Student: The target is a PCRF domain-containing protein from Alphaproteobacteria, possibly a single domain of it, and the binder is a nanobody.

Target sequence: MSNFMHKLAEGLRAREQYLEDHSAHPVFENKDENAFALEYEALKDELRAFSDLVKKLADRGEAFDETFERKIESEHEQLSVRIEAWAKELEKK

Starting nanobody, numbered sequentially along the chain: QVQLQESGGGLVQAGGSLRLSCAASGRSISDYDMGWFRQAPGKEREFVATVTKIGGRTVYADFVKGRFTLSRDNAKNMVYLQMNSLKPEDTAVYYCGAVGPSGNIVFLESYEYWGQGTQVTVSS

This is the structural model for those sequences.
């Protein structure tokens, strides 16, 4: 397993935990349309989809070229920033 | 940079269907998460649905899930919202929007670009 794949898997697990750590916030008790809850579910789904893709690629044993690795890192970083922005706004509530 | 124009709104009977289109120009929508919001008179603009640029995954507000289908066609630079089983409560101006690179896809404040809106009116 490449060092790239190991670091990526660690990062995804950390983001999943970080997202889950916010799931008990009182804002989620609002029964009406709750943007924080909808975004939480969307972020969970995107993390899951990304993790599934990473697992499939690792299971196939395919080598990644540098261009593909940069693309994957970029998409992971964009998702990470989205999670952090969501959490920052949530913590103001 | 990206300009958005909605179309396909109109008057429809309850239980009917409409298909909204969002035509983009200036930039390719392949770089954007794309969404629909709606605004009824006297109410705040509210999230309806979005489709992600990565994987083409769709997210729907609970009130429309199962009745609306969102899709994107990057080659034509178009986003479509198929609206079935329409209810009078769906009456609103519907807006197409594009999310900035790291913005949240459900939050109104994350959308950098908007169309002018298309009116949907559902009569009982």

How does it sit?

Tutor: All structures and binding effects here are computed predictions, not measurements. The nanobody lies against a helical surface. In its CDR3, Ile105 and Val106 make backbone hydrogen bonds to the target's Glu39, while Phe107 rests on the target's Ala35 and Phe36. CDR2 reaches the target's Ala42, Asp45, Ala49, Glu75 and Gln78. Asp33 in CDR1 forms a salt bridge with the target's Arg82, and framework Phe47 meets the target's Leu38.

Student: Taking this as the parent sequence, what does F107L do to that ring on the target's Ala35 and Phe36?

Tutor: The substitution is predicted to destabilize the complex. The variant has no reliable pose, so its contacts are unknown. Leucine may be too small to replace the flat aromatic face.

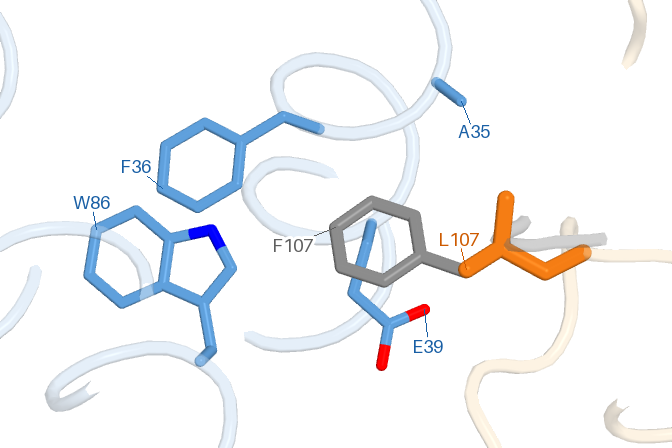
F107L near the target's Ala35 and Phe36, with the old side chain gray, the new one orange and target residues blue. Throughout, dashed lines are the polar contacts of just the one model drawn; the text goes by what most predictions agree on, which may be fewer bonds.

Student: Ile105 touches the target's Ala42, besides its backbone bond to Glu39. What about I105R?

Tutor: It is predicted to destabilize the complex, and no dependable pose emerges. Although the target has acidic residues nearby, this spot may prefer a compact, nonpolar side chain.

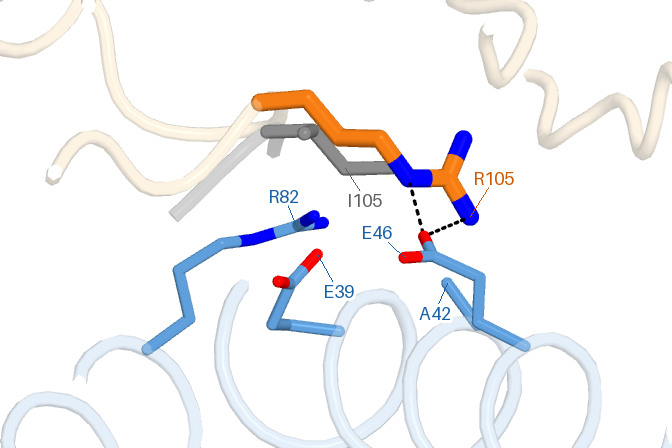
I105R with the target's Glu39, Ala42, Glu46 and Arg82.

Student: Suppose R57W comes with F107M. Arg57 in CDR2 lies along the target's Asp45 and Ala49, forming a salt bridge with Asp45, and Phe107 covers Ala35 and Phe36.

Tutor: Together they are predicted to destabilize the complex, leaving the placement uncertain. Tryptophan could be too bulky, or methionine a poor substitute for the ring; their effects cannot be separated.

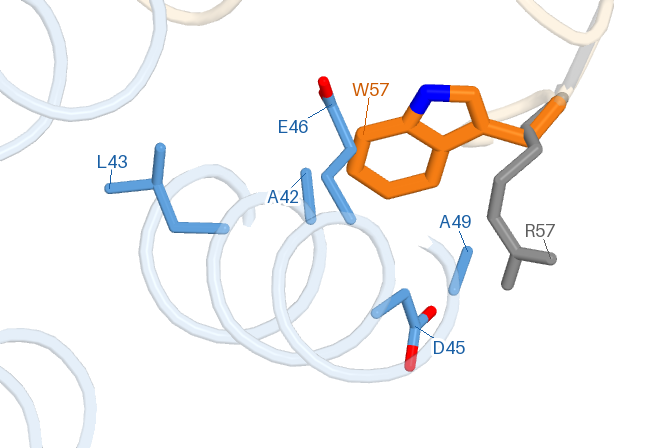
R57W, laid onto the parent's pose, near the target's Asp45, Glu46 and Ala49.

Student: And F107Y, which adds a hydroxyl to the ring facing the target's Ala35 and Phe36?

Tutor: The prediction is that it destabilizes the complex, without a trustworthy pose. Aromatic character alone seems insufficient, perhaps because the hydroxyl finds no room or partner.

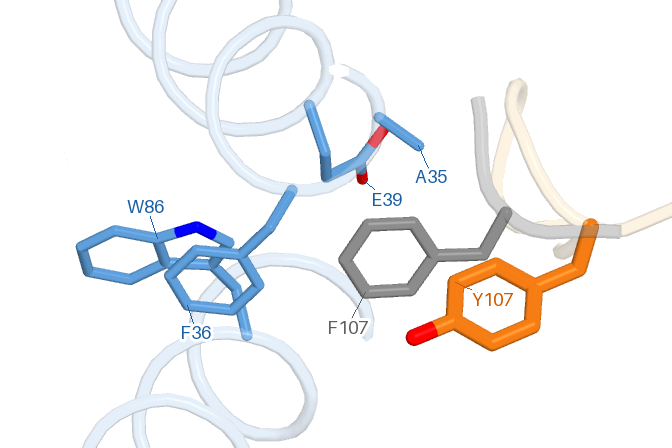
F107Y beside the target's Ala35, Phe36, Glu39 and Trp86.

Student: What about N104W with I105K? Both old CDR3 residues contact the target's Glu39, and Ile105 also meets Ala42.

Tutor: This variant is predicted to destabilize the complex, and its docking is unresolved. Lysine echoes the positive charge of arginine at 105, but the large tryptophan could also be responsible.

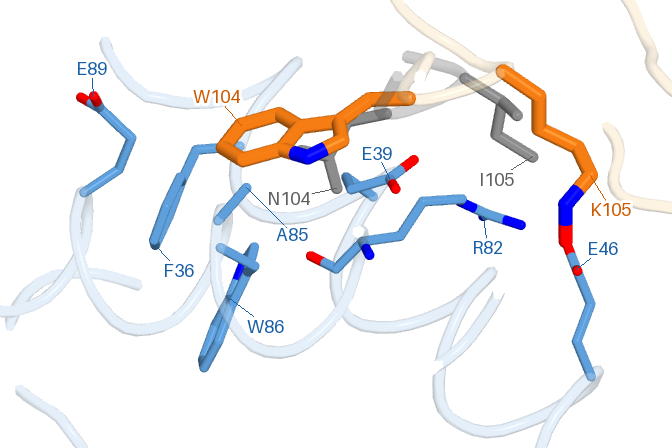
N104W and I105K with the target's Glu39, Glu46, Arg82 and Trp86.

Student: Pro101 in CDR3 only grazes the target's Gln78. How does P101I fare?

Tutor: It is predicted to destabilize the complex, with no settled pose. So faint a contact does not explain that; proline may help hold the loop's shape.

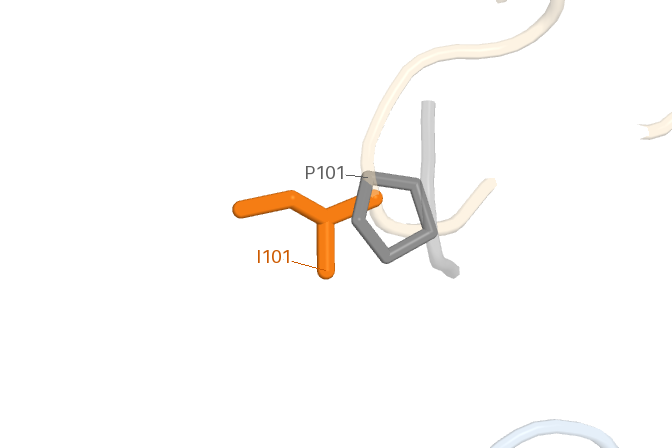
P101I laid onto the parent's pose, with no target residue close enough to draw.

Student: What happens with R57I alone, where arginine touches the target's Ala49 and pairs with Asp45?

Tutor: It is predicted to stabilize the complex, and it joins the parent sequence. Ile57 lies against the target's Asp45 and Glu46. Acidic side chains have nonpolar carbons too, and a compact fit against them may be worth more than a flexible, possibly exposed salt bridge.

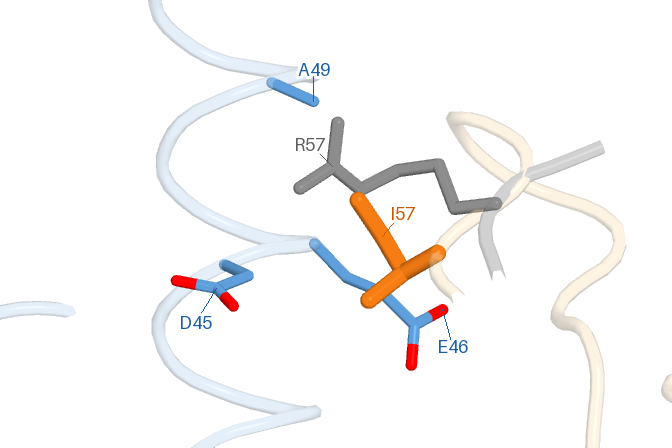
R57I with the target's Asp45, Glu46 and Ala49.

Student: How about S102G with N104L in CDR3? Ser102 touches the target's Val81, and Asn104 its Glu39.

Tutor: The pair is predicted to stabilize the complex, so both carry forward. Leu104 keeps the Glu39 contact and reaches the target's Arg82, Ala85 and Trp86, while Gly102 only skims Gln78, Val81 and Arg82. The binder's Ile105 now leans on Arg82, though Gly103 loses its backbone bond to that residue and Phe107 loses a contact with Glu39. Burying leucine plausibly helps, but glycine may contribute by letting the loop adjust.

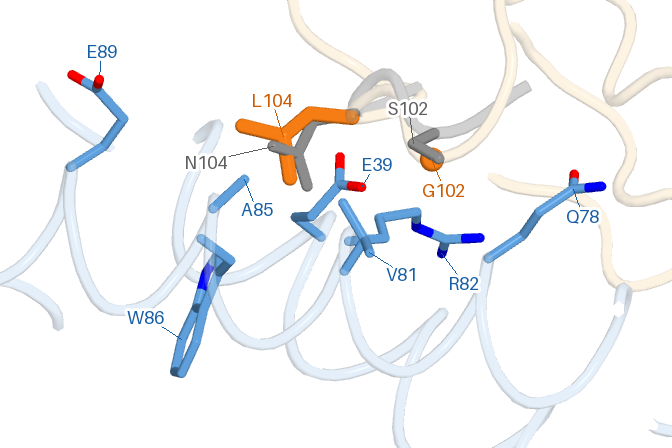
N104L and S102G with the target's Glu39, Val81, Arg82, Ala85 and Trp86.

Student: With Leu104 among the target's Glu39, Arg82, Ala85 and Trp86, what does L104P do?

Tutor: It is predicted to destabilize the complex greatly. Proline keeps the other neighbors but misses Trp86, and the binder's Phe107 regains Glu39. Reaching the tryptophan probably matters, and proline may also strain the loop.

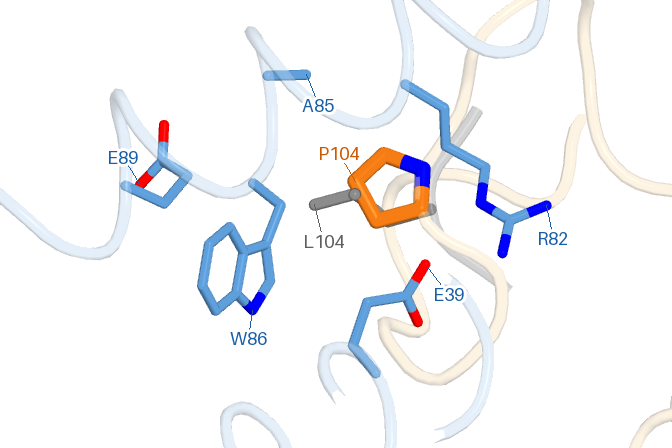
L104P with the target's Glu39, Arg82, Ala85 and Trp86.

Student: Thr52 in CDR2 rests against the target's Glu46. What about T52N?

Tutor: That is predicted to destabilize the complex. Asn52 hardly reaches Glu46. The binder's Lys53 and Ile54 lose their packing against the target's Glu75 and Phe50, respectively, although Phe107 picks up Glu39. Asparagine's different shape may shift CDR2.

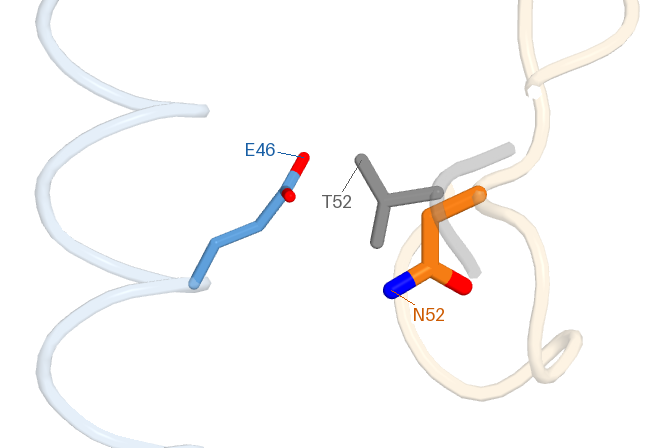
T52N beside the target's Glu46.

Student: And K53D with I54H? In the parent's CDR2, Lys53 makes a salt bridge with the target's Glu75 and a hydrogen bond to Gln78, while Ile54 touches Phe50.

Tutor: They are predicted to destabilize the complex severely, and no credible pose remains. Aspartate could repel Glu75, and histidine replaces a nonpolar contact, but neither substitution is isolated.

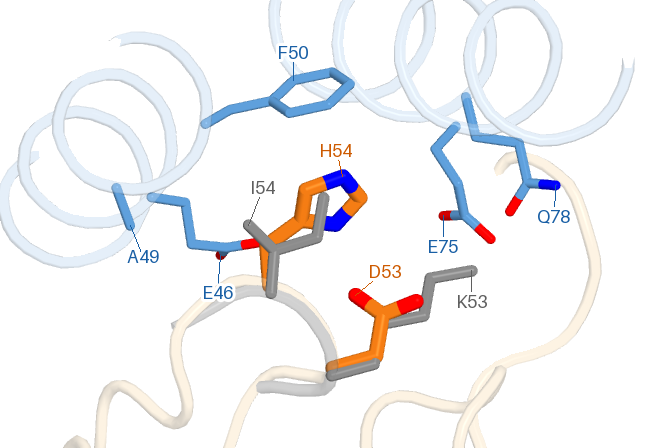
I54H and K53D, laid onto the parent's pose, with the target's Phe50, Glu75 and Gln78.

Student: Ile57 sits on the target's Asp45 and Glu46. What does its isomer do, in I57L?

Tutor: Leucine is predicted to destabilize the complex by a wide margin. It touches the same residues, and the only contact lost is the packing of the binder's Lys53 against the target's Glu75. That hardly explains so large an effect; isoleucine's branch near the backbone may be important.

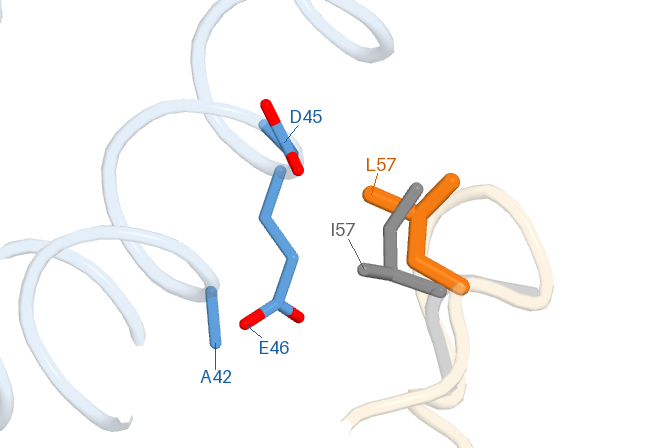
I57L with the target's Ala42, Asp45 and Glu46.

Student: What if I57L comes with L104D, replacing both the isoleucine on the target's Asp45 and Glu46 and the leucine between Glu39 and Trp86?

Tutor: This variant is predicted to destabilize the complex strongly, with no reliable placement. Aspartate near Glu39 looks unfavorable, but I57L alone already has a large effect, so aspartate's share is unknown.

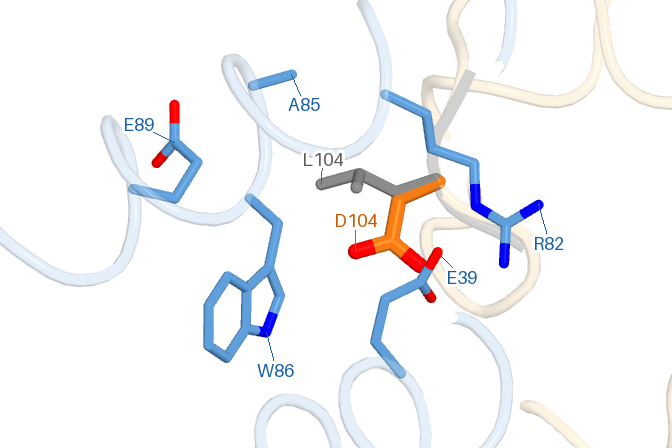
L104D, laid onto the parent's pose, with the target's Glu39, Arg82, Ala85 and Trp86.

Student: Returning to Thr52 against the target's Glu46, how does T52K fare?

Tutor: It is predicted to destabilize the complex sharply, and the pose becomes uncertain. Opposite charges might attract, but the space probably suits only a short side chain.

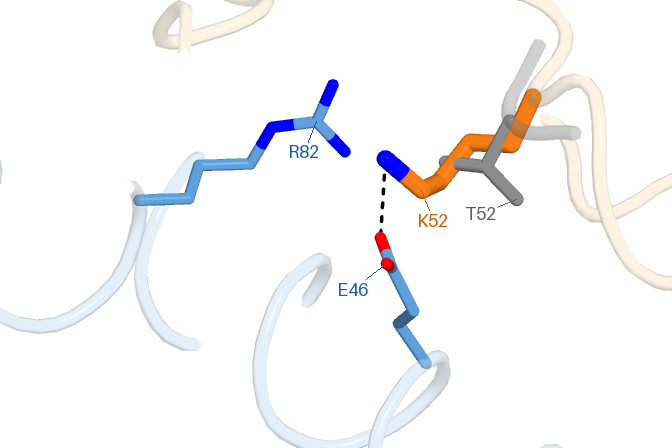
T52K with the target's Glu46 and Arg82.

Student: Gly55 in CDR2 just brushes the target's Ala49. What about G55F?

Tutor: G55F is predicted to stabilize the complex and enters the parent sequence. The ring covers the target's Ala49, Phe50 and Leu53, likely burying a hydrophobic patch that glycine leaves open. The binder's Thr52 gains a hydrogen bond to Glu46, and its Asp33 no longer sits close to that like charge. Its Ile54 now meets the target's Glu75, while Lys53 loses its salt bridge and packing there.

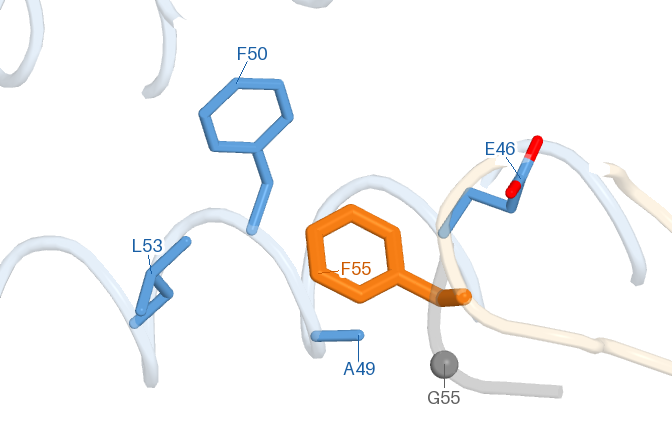
G55F with the target's Glu46, Ala49, Phe50 and Leu53.

Student: With Ile54 against the target's Glu75, what does I54R do?

Tutor: The predicted stability of the complex is essentially unchanged, so the parent stays. Arg54 keeps that contact, forms salt bridges with the target's Glu46 and Glu75, and hydrogen-bonds to Gln78. It also approaches the target's Arg82, and that repulsion, with the cost of shedding water, may cancel the gains.

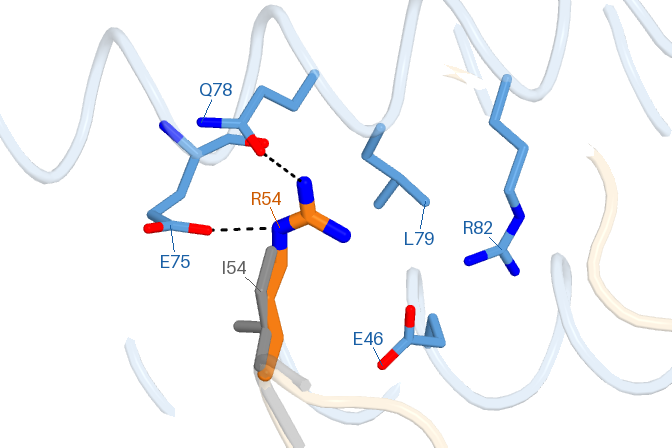
I54R with the target's Glu46, Glu75, Gln78 and Arg82.

Student: How about D33S with T52S? Asp33 now only grazes the target's Arg82, while Thr52 touches and hydrogen-bonds to Glu46.

Tutor: The pair is predicted to leave the complex about as stable, and is not kept. Ser33 has no lasting contact, and Ser52 retains the hydrogen bond without the packing. The binder's Lys53 regains its Glu75 salt bridge, while Ile57 and Pro101 meet the target's Ala42 and Gln78, respectively. Small gains and losses may balance.

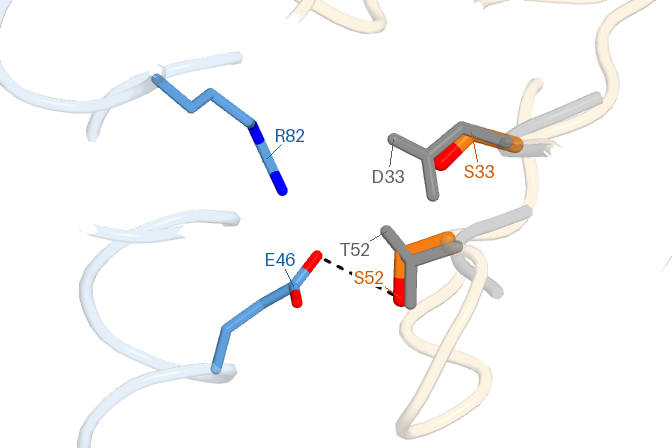
T52S and D33S with the target's Glu46 and Arg82.

Student: And I54R with L104I? Ile54 touches the target's Glu75, and Leu104 its Glu39, Arg82, Ala85 and Trp86.

Tutor: The combination is predicted to destabilize the complex. Arg54 bonds to Glu75 and Gln78, while Ile104 keeps leucine's neighbors except Arg82. The binder's Val106 loses the target's Leu38, and Phe107 gains Glu89. Since I54R alone is roughly neutral, isoleucine's shape at 104 is the likelier cause.

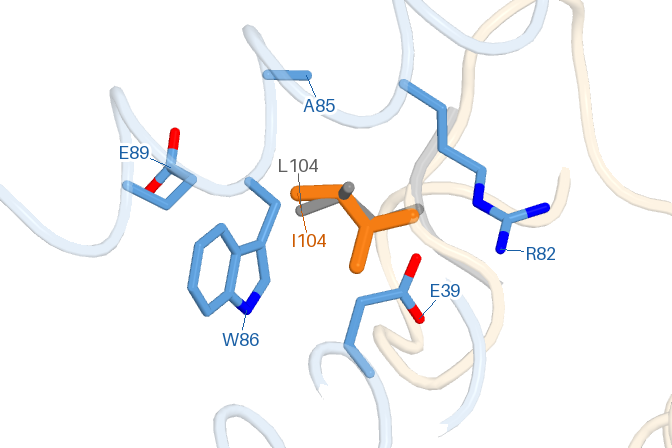
L104I with the target's Glu39, Arg82, Ala85 and Trp86.

Student: Which design comes out best overall?

Tutor: The one carrying G55F, R57I, S102G and N104L. It is predicted to form a far more stable complex than the starting design, with a confidently modelled interface.

Final sequence: QVQLQESGGGLVQAGGSLRLSCAASGRSISDYDMGWFRQAPGKEREFVATVTKIFGITVYADFVKGRFTLSRDNAKNMVYLQMNSLKPEDTAVYYCGAVGPGGLIVFLESYEYWGQGTQVTVSS

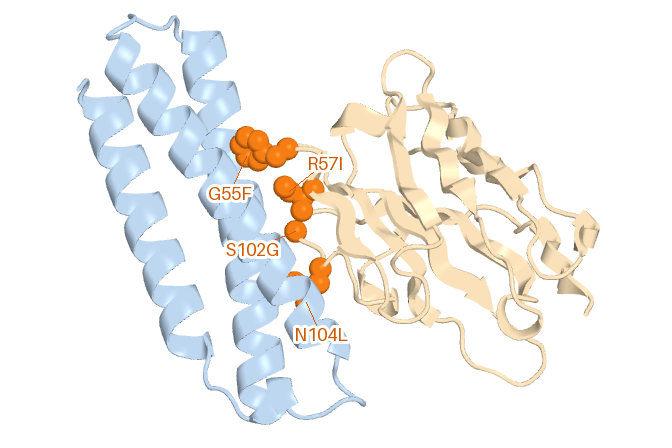
The whole final complex, with the target pale blue, the binder pale orange and side chains that differ from the start as orange spheres.

Student: So what does this target want from a binder?

Tutor: The predictions favor well-fitted nonpolar side chains, even on this acidic surface. In CDR3, that means leucine at 104 reaching the target's Arg82, Ala85 and Trp86, and phenylalanine at 107 over Ala35 and Phe36. The binder's Ile105 and Val106 supply backbone bonds to Glu39, and Pro101 is best retained. Framework Phe47 and CDR2's Val59 remain against the target's Leu38.

In CDR2, they favor phenylalanine at 55 on the target's Ala49, Phe50 and Leu53, isoleucine at 57 against Asp45 and Glu46, and a small hydroxyl side chain at 52 bonding to Glu46. Lys53 keeps its bond to the target's Gln78, and position 54 accepts isoleucine or arginine.

They disfavor long positive side chains at 52 and 105, proline at 104, and leucine or tyrosine at 107. Acidic residues at 53 and 104 are suspect, though seen only in combinations. Even leucine and isoleucine appear not to be interchangeable at 57, and probably not at 104.